Designing a minibinder for an Actinoplanes peptidase inhibitor

How does a small helical surface hold on to a site where nonpolar side chains lie among charged groups and loop backbone? Covering the nonpolar parts releases water and favors binding, but a polar group buried without a partner carries a cost. That is the problem posed by this target, an Actinoplanes protein of peptidase inhibitor family I36. All structures and binding effects described here are computed, and none is measured.

The target sequence is: MGRRAVAVVALVFLVPAAPVHDPFGGGEVANHSPWYVRISHFPAETWLRPYELSAQFPPFRDTDAFEAPANCVTTAVTWIGPITRGPFRYDRLGQDSLWVPIANTQAVDVIAMSC

The starting binder is: QKATFKIKPGSIIEAIYEDGSKKEANLEEEKLAYVKKQGLDPKKDKAQIARFIFRQVMIFAKKNGLDPVYAAKQVQALLAKQ

In silico complex, binder last:
């Protein structure tokens, strides 16, 4: 099941002139959705809140996978260096969750989740 | 929200709402400021700069109630021209 972040919106706004750090590298995930995103650096797992980056959590600076939750459609883009691909849809309506592997040369931005 | 979203020449993001109001952001200006502040080299740090631009578009889209998938596609097209 997907986890929707509580809408007590920090209206604090993630649009600063100096954004929170943007450490892209291989094995990284950024959550741009309003839902929590589960990530893995096996065997460790954690949840990214909306707009959090895996690199903010030292065990997850090299993330192995993110979860596309059961009964949700998750949309992501991927990066290899400056090249981005997607969006890719992970349609899990009526299905169990899927752990989507992340190569050491890739970064992932989860941009939407619909549950 | 029912807003038209586009990225104009010169890398300006624009959302135009049904009531005629607009919100804009200048991606090129933000990119140059980021490069300077972080001490980046536009030739060596292309990946970091591209991801920064992408994030600014996604932040703008969220702030202004725009469709994030559409916004992602627009910025991907912009980045492909660079």
């Amino acid at each position: 099941m997907g986890r929707r972040a509580v809408a007590v919106v920090a209206l604090v706004f993630l649009v600063p002139a100096a954004p929170v750090h943007d450490p892209f590298g291989g094995g990284e995930v950024a959550n741009h959705s309003p839902w929590y995103v589960r990530i893995s650096h096996f065997p460790a797992e954690t949840w990214l809140r909306p707009y959090e980056l895996s690199a903010q959590f030292p065990p997850f600076r090299d993330t192995d996978a993110f979860e596309a939750p059961a009964n949700c459609v998750t949309t992501a883009v991927t990066w290899i260096g400056p090249i981005t691909r997607g969006p890719f849809r992970y349609d899990r309506l009526g299905q169990d969750s899927l752990w989507v592997p992340i190569a050491n040369t890739q970064a992932v931005d989860v941009i939407a989740m619909s549950c | 929200q029912k807003a038209t979203f586009k990225i104009k020449p010169g890398s300006i993001i624009e959302a135009i709402y049904e009531d005629g109001s607009k919100k804009e952001a200048n991606l090129e200006e933000e990119k140059l400021a980021y490069v300077k502040k972080q001490g980046l080299d536009p030739k060596k740090d292309k990946a970091q700069i591209a991801r920064f631009i992408f994030r600014q578009v996604m932040i703008f889209a969220k702030k202004n109630g725009l469709d994030p998938v559409y916004a992602a596609k627009q910025v991907q097209a912009l980045l492909a021209k660079q």

In the starting model, the binder meets the target with its second and third helices. Each variant is made from the best design so far, called the baseline, and is compared with it.

What happens with A72G and Q76N, both in the binder's third helix? The variant is predicted to bind much more weakly, and it has no reliable placement on the target. In the baseline, A72 grazes target I111, while Q76 rests against target T84 and hydrogen bonds to it. Glycine may loosen the helix and the shorter asparagine may not reach that partner, but their effects cannot be separated.

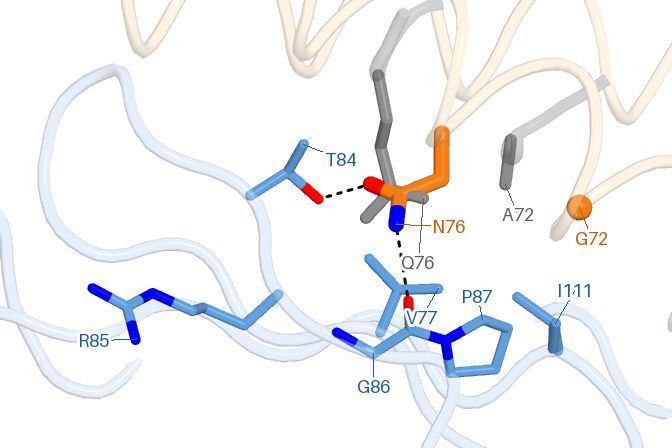
A72G and Q76N are shown with old side chains in gray, new ones in orange, and target residues, including T84 and I111, in blue. Here and below, any dashes link polar atoms that lie close in one sampled model; the text goes by what most predictions agree on, which may be fewer bonds.

What about Q56R in the second helix together with A72S? Predicted binding is about the same, so the baseline stays. Binder position 56 has no lasting contact as either glutamine or arginine, and S72 only brushes target V77, P87 and I111. The pair appears harmless, perhaps because neither position is much involved in the interface.

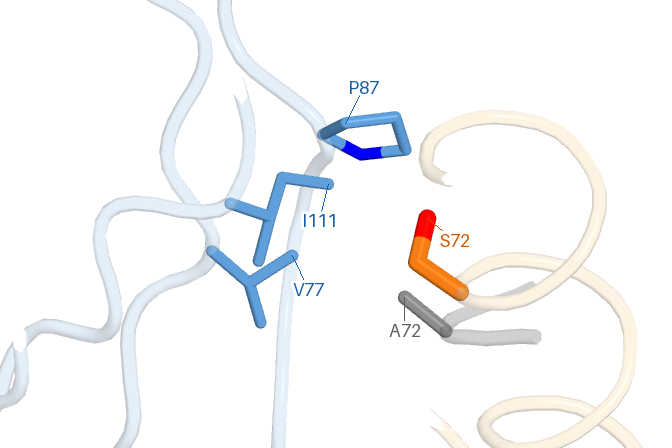
A72S is shown beside target V77, P87 and I111.

How does Q76M fare alone? It is expected to hurt, and the bound arrangement becomes uncertain. Methionine lacks the amide with which glutamine hydrogen bonds to target T84, and in this sequence it apparently gains too little in return.

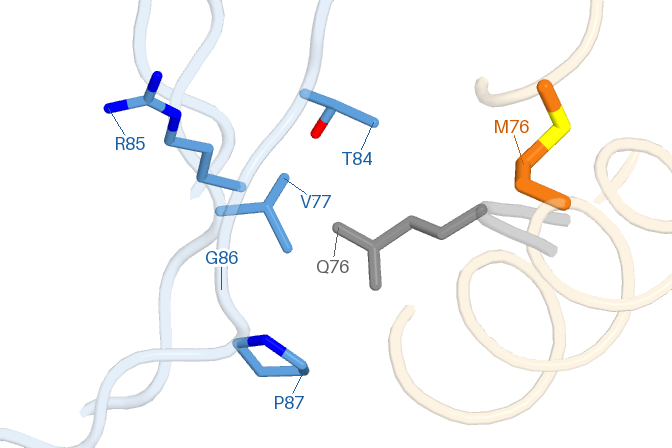
Q76M is laid onto the baseline's pose near target V77, T84 and P87.

What do F52H and R55K do in the second helix? Their predicted effect is strongly negative, with no dependable model of the complex. Binder R55 lies against target H32, and lysine may be a poor substitute for its flat guanidinium group. Binder F52 has no steady target contact, so any harm from histidine there could come through the binder's own fold.

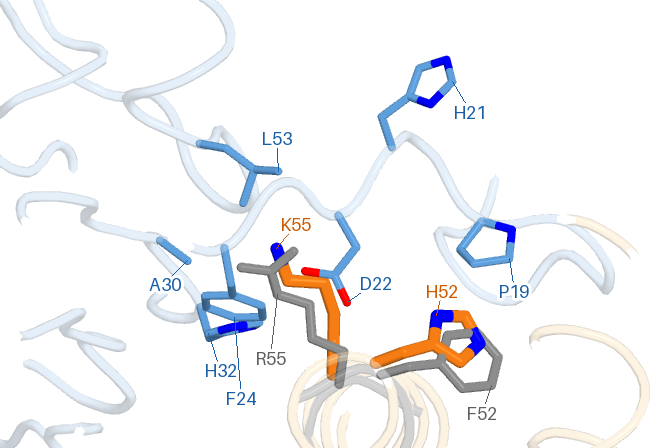
F52H and R55K are laid onto the baseline's pose near target D22, F24 and H32.

Does I7L, in the binder's first strand, make a difference? It gives a poorer predicted binder whose position on the target is unclear. I7 makes no persistent contact with the target, so the interface does not explain this result.

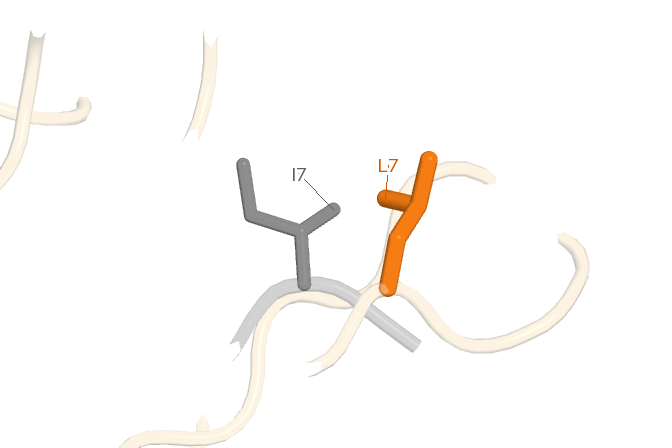
I7L is laid onto the baseline's pose, with no target residue close enough to draw.

What follows from F54D and R55E, which put neighboring acids in the second helix? They are predicted to be very harmful, and no convincing complex emerges. In the baseline, F54 sits against V77, W79, D109 and I111 on the target's strands. Aspartate would replace that aromatic cover with a negative charge near target D109, while glutamate reverses the charge facing target H32. Either could be responsible.

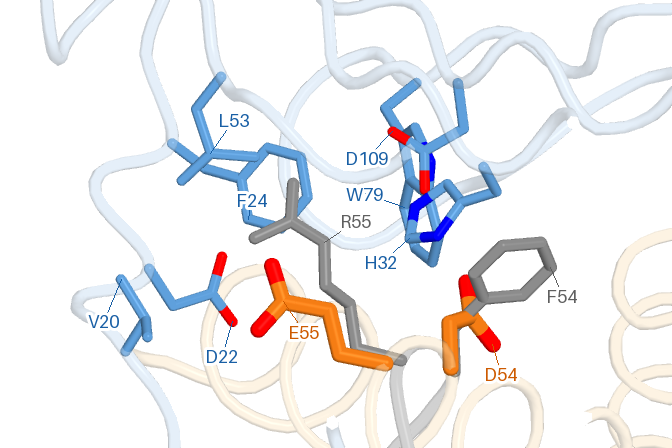
F54D and R55E are laid onto the baseline's pose near target H32, W79 and D109.

How about L79M in the third helix? This variant is a much poorer predicted binder and cannot be placed with confidence. Binder L79 touches target W79 in the baseline. A branched leucine may fit that ring better than a flexible methionine, though this contact hardly accounts for so large a loss.

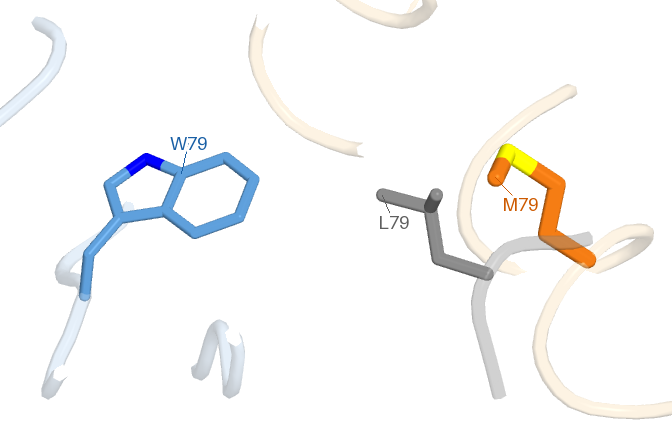
Binder mutation L79M is laid onto the baseline's pose beside target W79.

What does A47P do near the start of the second helix? Its predicted effect is negative, and the binding geometry is left in doubt. A47 nestles against G81 and P82 in a target loop. Proline may crowd that close approach or alter how the helix begins.

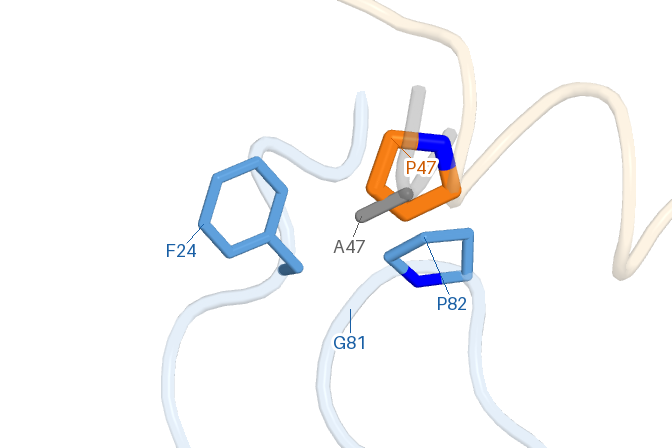
A47P is shown with target F24, G81 and P82.

What if F54I exchanges one nonpolar side chain for another? The binder is predicted to bind far more weakly, without a well-defined complex. Isoleucine is shorter than phenylalanine and branches next to the backbone. The patch around target V77, W79 and I111 therefore seems to need the reach and flat shape of the ring as well as its nonpolar character.

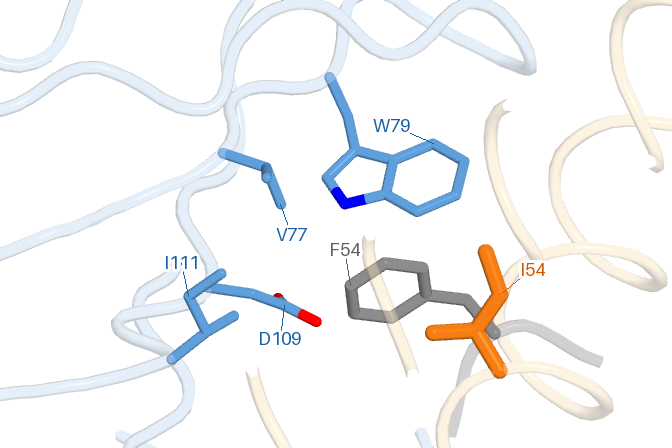
F54I is laid onto the baseline's pose among target V77, W79, D109 and I111.

What comes of N64Y, toward the end of the second helix? It is expected to help, and it joins the baseline. Neither asparagine nor tyrosine holds a steady target contact here, but the binder shifts on the target. The effect may be indirect, since the contacts offer no explanation.

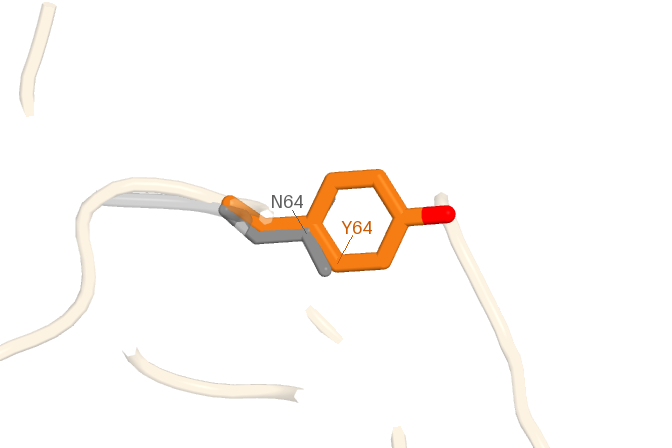
N64Y is shown with the old binder laid onto the new pose and no target residue close enough to draw.

With Y64 in place, how do F54H and Q76T perform? The predicted effect is large and negative, and the binder has no trustworthy placement. Histidine keeps a ring facing target V77 and W79, but a smaller, more polar one. Threonine is less suited to a helix than glutamine and may miss the hydrogen bond to target T84. Both mutations could contribute.

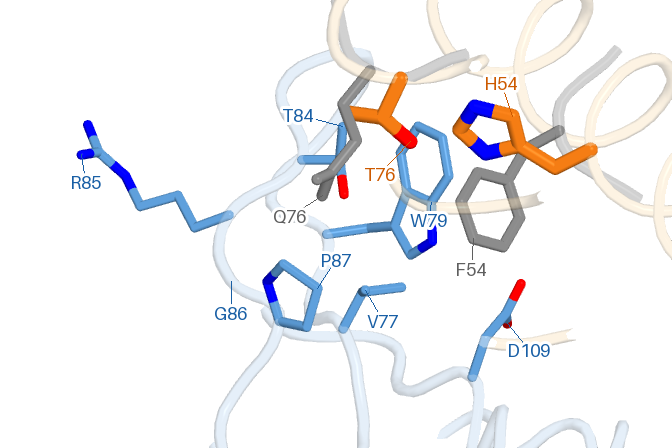
F54H and Q76T are laid onto the baseline's pose near target V77, W79, T84 and D109.

What happens when K62M in the second helix is paired with Q76M? The variant is predicted to bind much more tightly and becomes the baseline. Where K62 touches target Y51, M62 also reaches target V12 and P34. M76 gives up the hydrogen bond to target T84 but stretches along target V77, T84, R85, G86 and P87. Elsewhere, binder R55 gains hydrogen bonds to target H32 and the backbone of target Y51, and binder I59 settles against that same tyrosine.

Broader nonpolar contact on both helices plausibly outweighs the lost hydrogen bond. Yet Q76M alone is expected to hurt the starting design, so its value may depend on M62 or Y64. K62M is not tested alone, and the credit belongs to the pair.

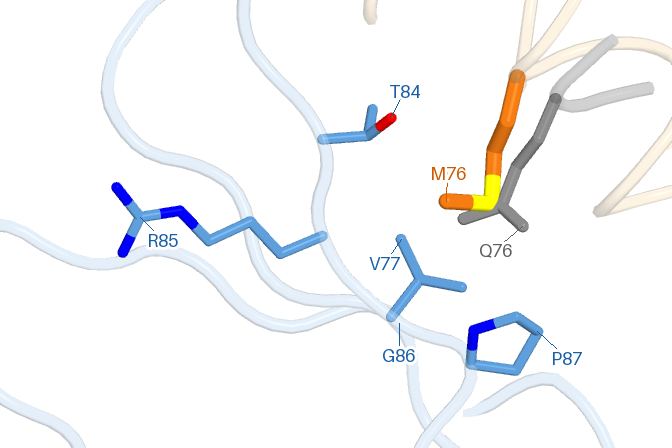
Q76M is shown with target V77, T84, R85, G86 and P87.

What does A50S do by adding a hydroxyl to the second helix? It is predicted to be very harmful, leaving the complex poorly defined. A50 lies against target W79, where a hydroxyl might lose its water without finding a new partner. Serine also favors helices less than alanine does.

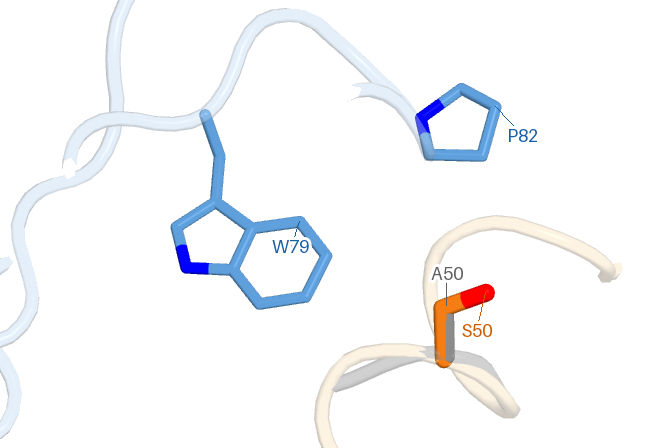
A50S is laid onto the baseline's pose beside target W79 and P82.

How do E24Q, in the binder's third strand, and I59T, in its second helix, work together? They give a poorer predicted binder. Binder position 24 has no steady contact before or after, while T59 touches target V15 in place of Y51. Binder R55 gains a salt bridge to target D109 but loses its hydrogen bond to the target Y51 backbone, and binder L79 leaves target W79. The new salt bridge apparently does not repay these losses.

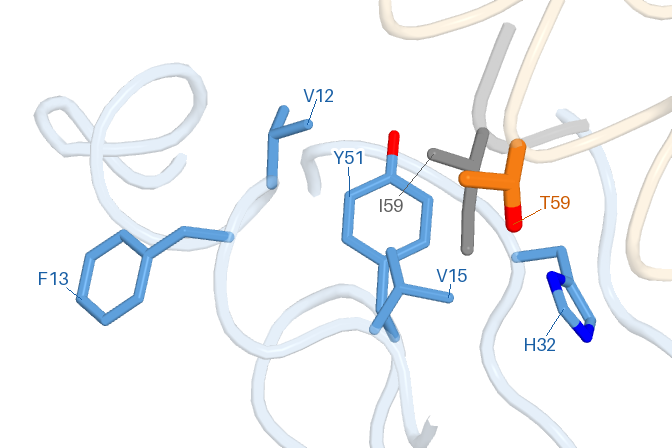
I59T is shown with target V12, F13, V15, H32 and Y51.

And if I59T is combined with A50S? This variant is predicted to bind more weakly than the baseline. S50 still rests on target W79, but T59 loses target Y51 and only skims target H32. Binder R55 again trades its hydrogen bond to the target backbone for the salt bridge to target D109, which suggests that the shared I59T drives this rearrangement. The contacts do not explain why the loss is smaller than with A50S alone.

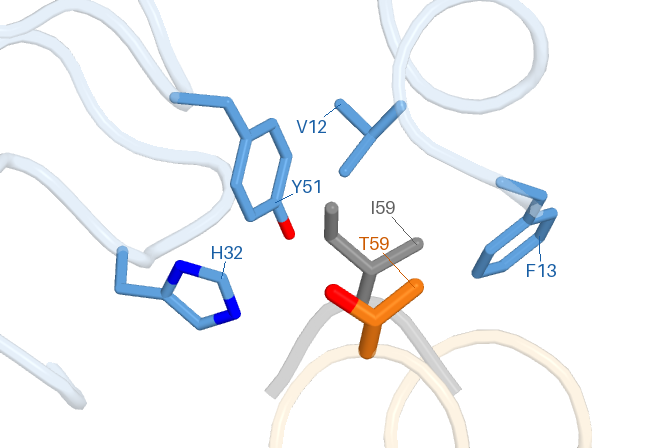
I59T is shown with target V12, F13, H32 and Y51.

What is the effect of V69I and K73Q in the third helix? The pair is predicted to be helpful, and both are carried forward. I69 keeps valine's contact with target T75 and, being one carbon larger, also reaches target A112. Q73 lies against target P87 as lysine does, but without the charge. The extra packing is a plausible cause, although neither mutation is tested separately.

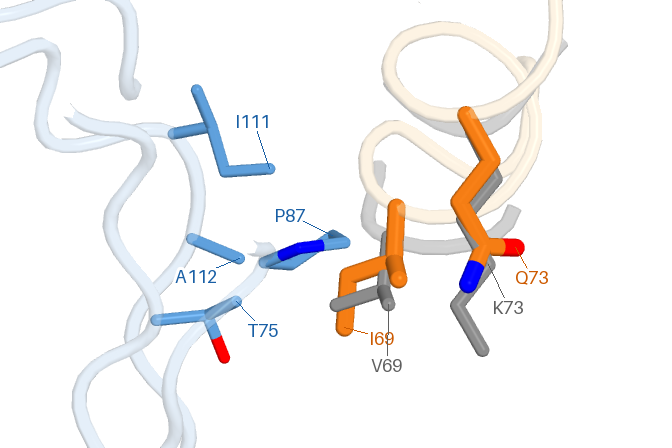
V69I and K73Q are shown with target T75, P87, I111 and A112.

How does A50S behave in this updated baseline? It is expected to hurt greatly, and once again no reliable complex forms in the model. Alanine still faces target W79, and the changes to the third helix do not seem to make a hydroxyl there any more welcome.

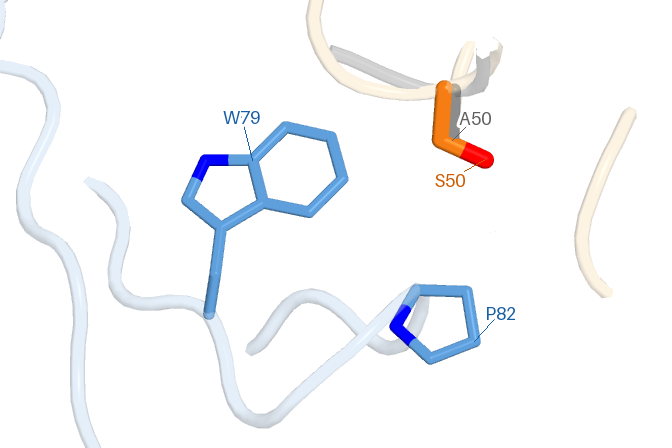
A50S is laid onto the updated baseline's pose beside target W79 and P82.

The best design overall carries K62M, N64Y, V69I, K73Q and Q76M. It is predicted to bind much more tightly than the starting binder, and its interface is modelled with confidence.

Its sequence is: QKATFKIKPGSIIEAIYEDGSKKEANLEEEKLAYVKKQGLDPKKDKAQIARFIFRQVMIFAMKYGLDPIYAAQQVMALLAKQ

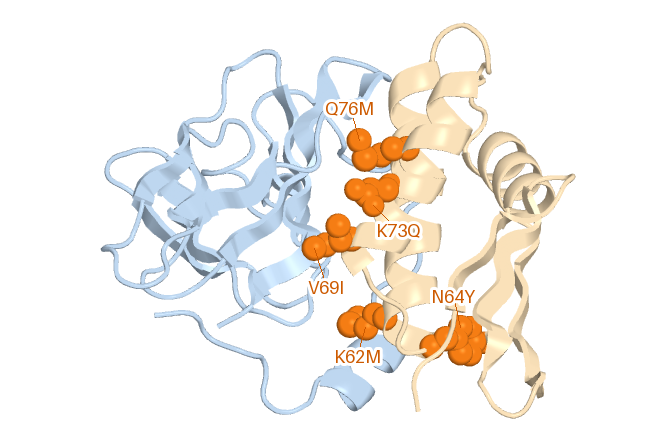
The whole final complex is shown with the target in pale blue, the binder in pale orange, and the side chains that differ from the start as orange spheres.

What, then, does this target want from a binder? The predictions favor phenylalanine at binder position 54, covering target V77, W79 and I111, with small alanines at 47 and 50 where the helix passes close to target P82 and W79. They also favor nonpolar side chains farther along that helix, with M58 against target H32 and I111, I59 against target V15 and Y51, and M62 against target V12 and Y51. On the third helix, the favored combination has I69 reaching target A112, Q73 on target P87, and M76 spread along target T84 to P87. That last methionine is favored only in the company of M62 and Y64.

Polar side chains have specific partners in the best model. Binder R55 hydrogen bonds to target H32 and the Y51 backbone. Q38, in the binder's first helix, bonds to the backbone of target P19, V20 and H21, though no variant tests its importance.

The predictions argue against serine at binder position 50, proline at 47 and isoleucine at 54, and against the combinations that put smaller polar residues at 54 or 59 or replace R55. They also favor keeping binder I7 and L79, where even chemically similar replacements are expected to hurt.